The site on this SDR family oxidoreductase from a Deltaproteobacteria bacterium poses a mixed chemical problem: a strand edge offers backbone hydrogen bonds, while the neighbouring helices present hydrophobic side chains bordered by charges. All structures and binding outcomes described here were computed, not measured.

Target sequence: MRDGKAGLISLVKTFAVELAPKGVRVNAVAPGAIRTPRVLAATSEERREASARSIPLGRMGEPEEIAKVVTFLASDLASYVTGPTLVADGGASVKFPLSLGS

Starting 63-residue minibinder: DPDDIFIILELRNGGVFIIEIDLESGDVYIVVFPPPPPSEDVEDVIKSAERFLKEAEELLKSQ

Substituted residues belong to the binder and their contact partners to the target. Each variant was compared with the parent sequence, the best design so far, and substitutions were carried forward only after an improvement.

The first variant, I5Y+D44Q, replaced strand residue Ile5, which touched target Leu8 and Ala28, and helical Asp44, which formed a salt bridge with Lys22. Predicted binding was essentially unchanged. Tyr5 reached more of the surface and hydrogen-bonded to Thr85, a gain perhaps offset by the lost salt bridge.

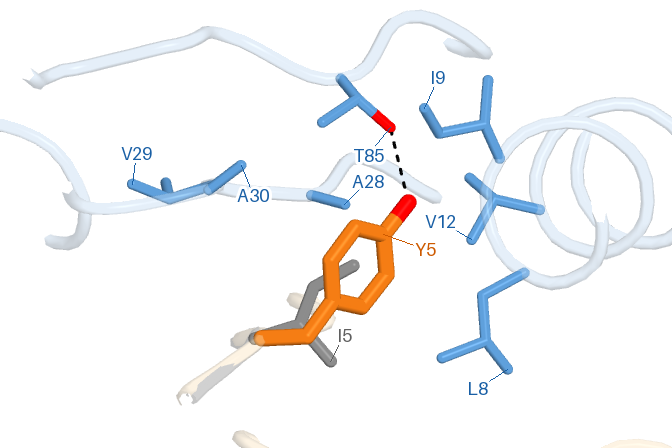
I5Y near target Leu8, Ala28 and Thr85, with the old side chain gray, the new one orange and target residues blue. These views use one predicted model apiece and draw its polar contacts as dashes; the text follows the consensus of the predictions, so the two can differ.

F6L+L9M altered the binder's first strand, where Phe6 lay against Pro31, Ile66 and Val70, and Leu9 against Val26. The modelled interface held level. Leu6 traded those contacts for Val29, and Met9 stayed on Val26. The preserved backbone bond to Val29 may explain this tolerance.

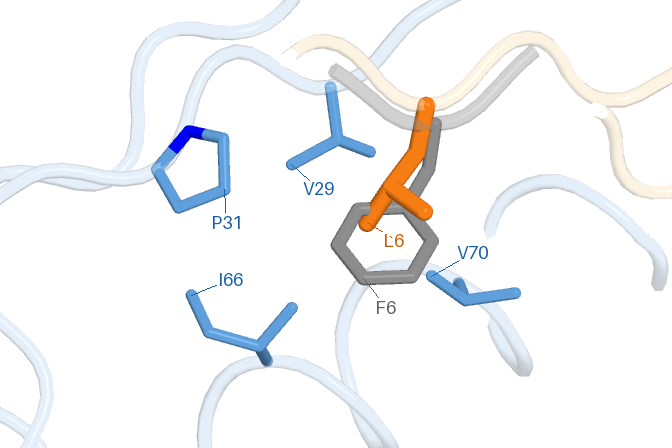
F6L with target Val29, Pro31, Ile66 and Val70.

E10D+R12K+E24P changed Glu10, salt-bridged to Arg25; Arg12, hydrogen-bonded to the Lys22 and Gly23 backbone; and Glu24, a loop residue without steady contact. The variant was predicted to bind about as well. Asp10 kept the bridge, Lys12 only grazed the target and Pro24 stayed clear, suggesting that the bonds of Arg12 were dispensable.

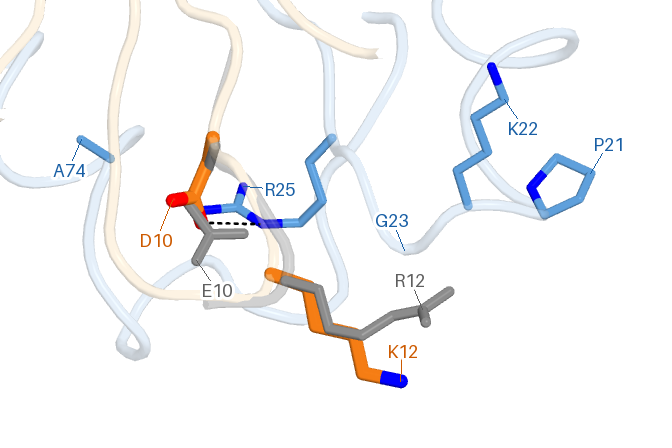
E10D+R12K with target Lys22, Gly23 and Arg25.

E10A+L23I+E55R replaced Glu10, which bridged to Arg25 but also approached acidic Asp76, along with loop residue Leu23 on Lys5 and helical Glu55 on Leu11 and Phe15. The modelled interface improved, and this became the parent sequence. Ala10 kept its backbone bond, Ile23 added Leu8, and Arg55 retained Leu11. Relief of charge repulsion may have contributed, although no substitution was tested alone.

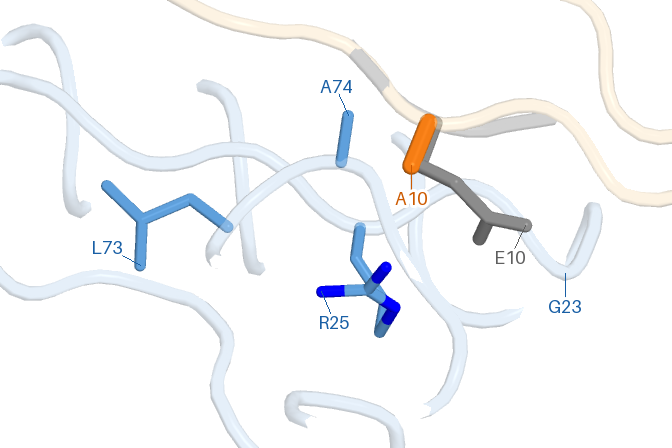
E10A with target Arg25 and Ala74.

I8Y+I21W enlarged two strand residues: Ile8, backbone-bonded to Asn27 and nestled among Ala28, Val70 and Ala74, and Ile21, which touched Leu8. This variant was predicted to bind far worse. It could not be placed reliably on the target, so crowding by either aromatic ring remained only a plausible explanation.

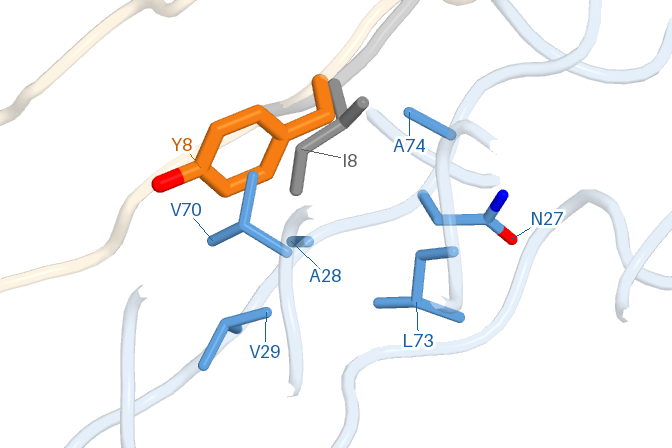
I8Y with target Ala28, Val70 and Ala74.

P2Y+A56V changed loop residue Pro2, whose backbone bonded to Lys5, and helical Ala56, which scarcely reached Leu8 and Leu11. The variant was predicted to bind better, and both substitutions were kept. Tyr2 preserved the bond and lay against Gly32, while Val56 met Leu8, as did binder Leu59. Fuller burial of that target leucine may have helped.

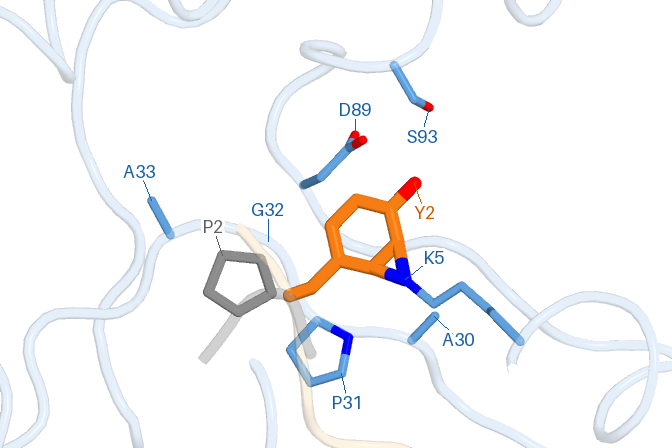
P2Y with target Lys5, Gly32 and Asp89.

D1P+D3N removed two acidic residues from the N-terminal loop, neither in steady contact. The modelled interface deteriorated. The replacements also lacked partners, but binder Tyr2 lost its bond to Lys5 and binder Leu9 left Leu19, suggesting an indirect effect.

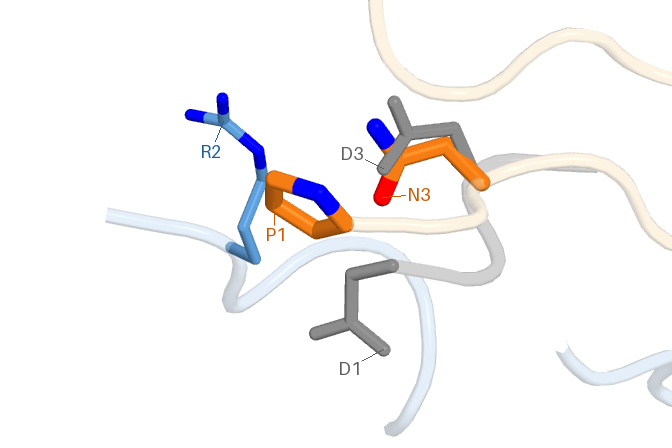
D1P+D3N with target Arg2.

Y2S+V45I shrank Tyr2, which engaged Lys5 and Gly32, and lengthened helical Val45, which brushed Val24. Predicted binding stayed about the same. Ser2 kept Gly32 but lost the bond to Lys5, while Ile45 settled against Val24, possibly in compensation.

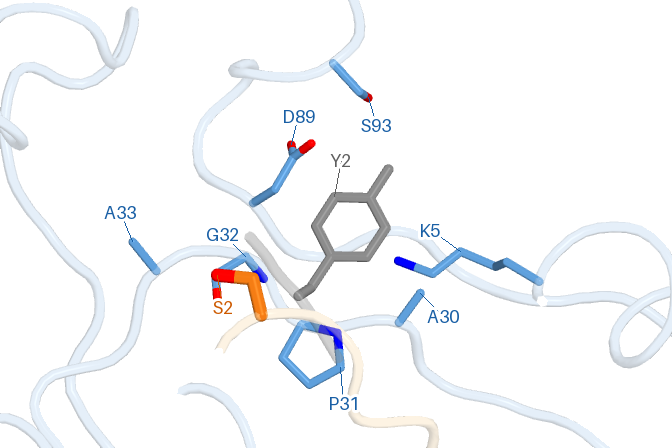
Y2S with target Lys5, Pro31 and Gly32.

Y2V+R55Y+Q63T replaced the same tyrosine, together with Arg55, which now bridged to Glu18 besides touching Leu11, and terminal Gln63, bonded to the Gly4 backbone. The result was predicted to bind worse. Val2 had no steady partner, Thr63 hardly reached Gly4, and Tyr55 touched Leu11 and Phe15 without the salt bridge. Lost polar bonds or the looser packing of binder Leu9 could have been responsible.

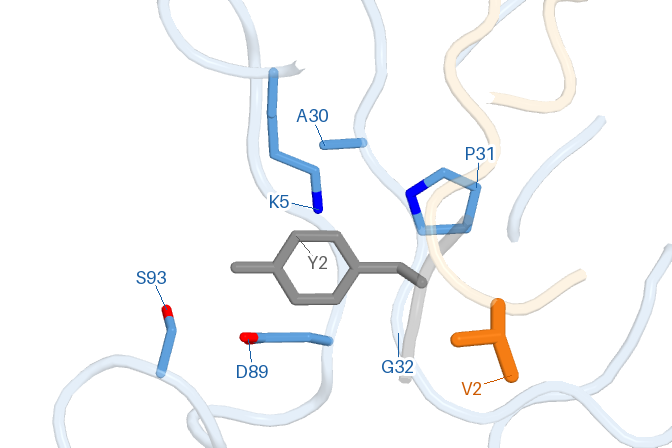
Y2V with target Lys5, Gly32 and Asp89.

I8V+S48R trimmed Ile8, beside Ala28, Val70 and Ala74, and extended helical Ser48, which grazed Phe15 and Leu19. The modelled interface neither improved nor deteriorated. Val8 kept its backbone bond and exchanged Ala28 for Leu73. Arg48 lay along Leu19 and Lys22 and bridged to Glu18, but binder Arg55 lost its own bridge there, perhaps cancelling the gain.

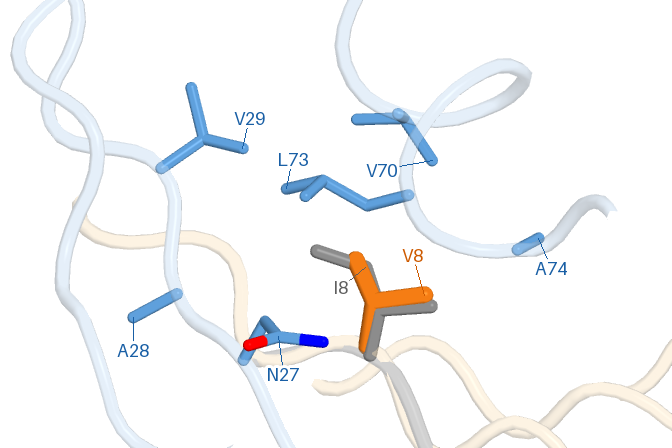
I8V with target Val70, Leu73 and Ala74.

F6W+V16H+L59Q altered three hydrophobic contacts: Phe6 on Pro31 and Ile66, second-strand Val16 on Ala74, and helical Leu59 on Gly7, Leu8 and Leu11. The modelled interface deteriorated sharply. Trp6 lost Ile66, Gln59 lost Leu8, and His16 remained on Ala74. Polar groups against nonpolar surface were probably costly, though the bulk of tryptophan could also have mattered.

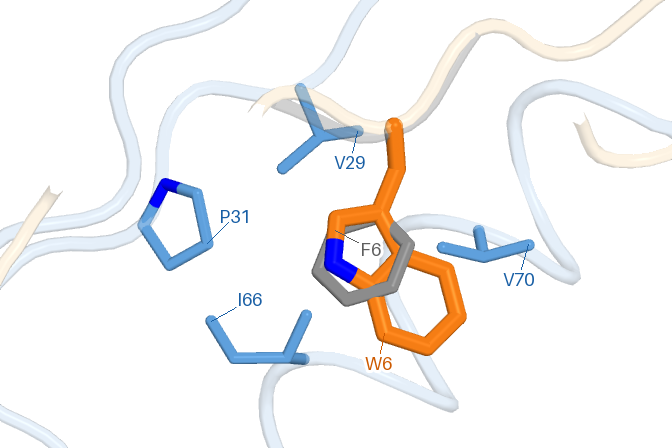
F6W with target Pro31, Ile66 and Val70.

I7V+S48R+E57R combined changes at strand residue Ile7, which touched Val12, at the loosely engaged Ser48, and at helical Glu57, which had no steady partner. This variant was predicted to bind better and became the parent sequence. Arg48 again bridged to Glu18, Val7 made only glancing contacts, and Arg57 made none that lasted. Since S48R had brought no net gain alongside I8V, its contribution remained uncertain.

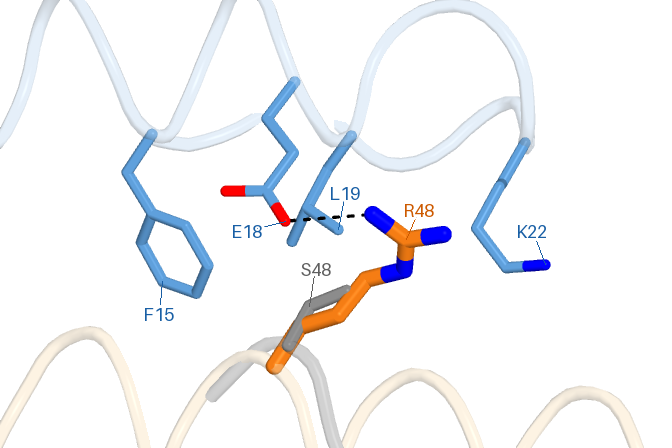
S48R with target Glu18, Leu19 and Lys22.

Y2G+A49P removed the ring of Tyr2, then resting on Gly32, Ala33 and Val39, and replaced helical Ala49, which skimmed Phe15. Predicted binding was far worse. Gly2 made only a backbone bond to Lys5, Pro49 had no steady contact, and binder Leu9 left Phe15 and Leu19. Proline lacks the amide hydrogen that a helix needs and may have distorted it, although glycine could also have loosened the loop.

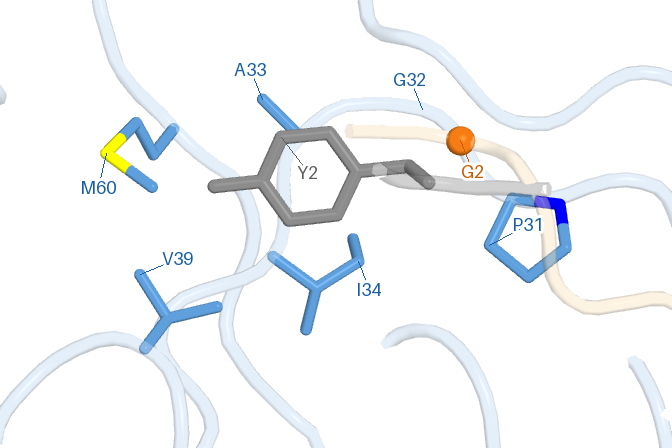
Y2G with target Gly32, Ala33 and Val39.

D1P+L53M changed terminal Asp1 and helical Leu53, neither of which consistently touched the target. The modelled interface improved, and both were carried forward. The new residues also lacked partners, while binder Asp3 gained a salt bridge to Lys5. The earlier D1P+D3N variant could not have formed that bridge, but the contacts offered no firm explanation.

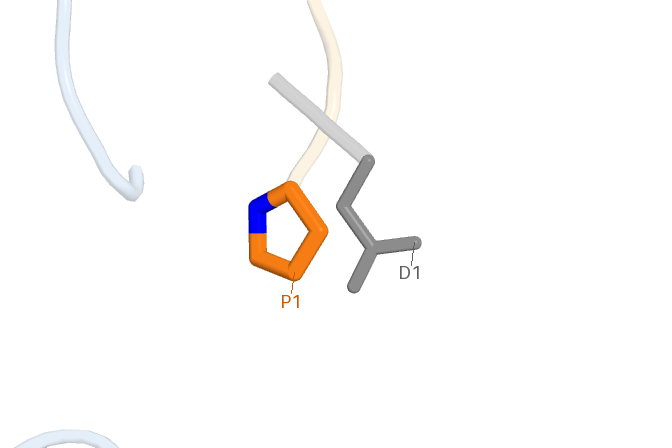
D1P, with no target residue close enough to be drawn.

D4P+K47R replaced loop residue Asp4, which brushed Pro31, and helical Lys47, which lacked steady contact. The variant was predicted to bind better and was adopted. Neither position gained contacts, but binder Pro1 reached Gly32 and binder Tyr2 added Lys5 and Ala30 while leaving Val39; the Asp3 bridge disappeared. Proline may have stiffened the loop in a suitable shape.

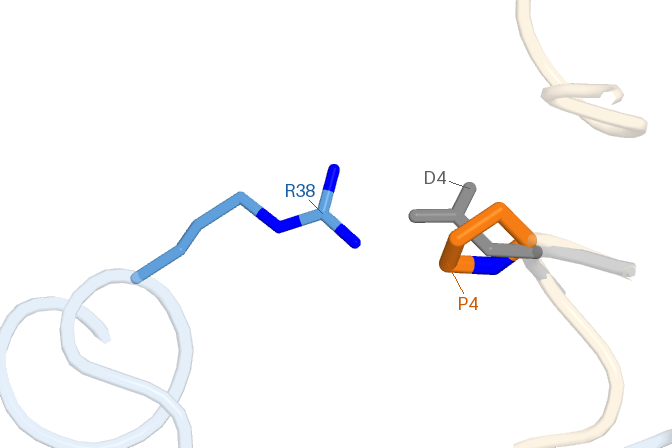
D4P with target Arg38.

L9V+L59F shortened Leu9, which spanned Phe15, Leu19, Val24 and Val26, and enlarged Leu59, on Gly7, Leu8 and Leu11. Predicted binding hardly changed. Val9 retained only Phe15, whereas Phe59 added Gly4, so gains and losses across the interface may have balanced.

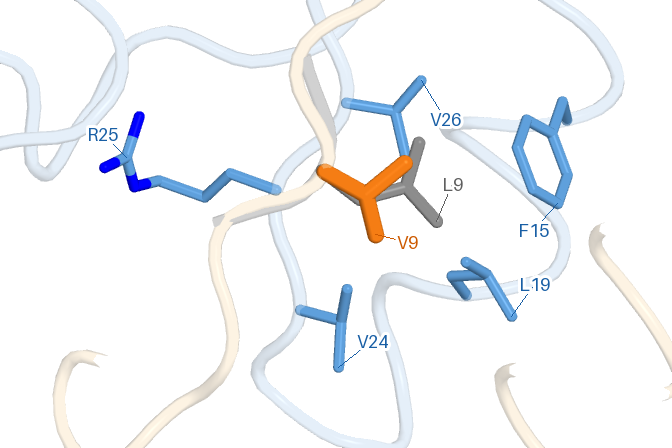
L9V with target Phe15, Leu19, Val24 and Val26.

The best design was therefore the parent sequence established by D4P+K47R, carrying D1P+P2Y+D4P+I7V+E10A+L23I+K47R+S48R+L53M+E55R+A56V+E57R. It was predicted to bind far better than the starting design, with a confidently modelled interface.

Final sequence: PYDPIFVILALRNGGVFIIEIDIESGDVYIVVFPPPPPSEDVEDVIRRAERFMKRVRELLKSQ

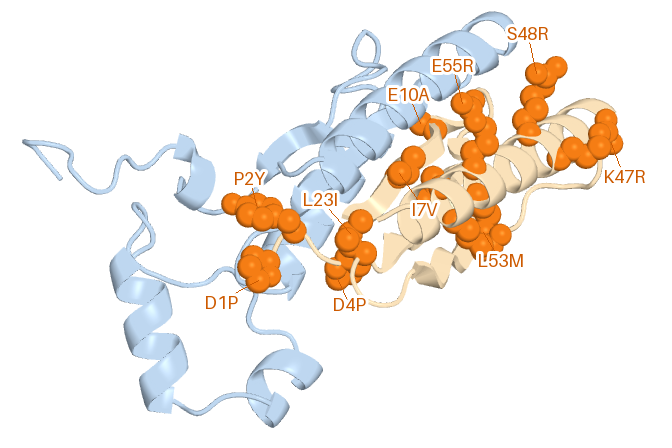
The final complex, with the target pale blue, the binder pale orange and side chains that differ from the start as orange spheres.

Overall, the predictions favored a binder strand whose positions 6, 8 and 10 paired with the backbone of target Val29, Asn27 and Arg25. Position 6 accepted phenylalanine or leucine, position 8 isoleucine or valine, and position 10 needed no acidic side chain. Hydrophobic binder residues 5, 9, 21, 52, 56 and 59 covered the target helix from Leu8 to Leu19, with binder Val16 against Ala74. At the rim, the favored design paired binder Arg48 and Arg51 with target Glu18, and binder Asp44 with Lys22, while a proline-rich loop placed Tyr2 against target Pro31 and Asp89. Although drawn from combined substitutions, the predictions argued against large aromatics at binder positions 8 and 21, polar residues at 16 and 59, and proline within the helix.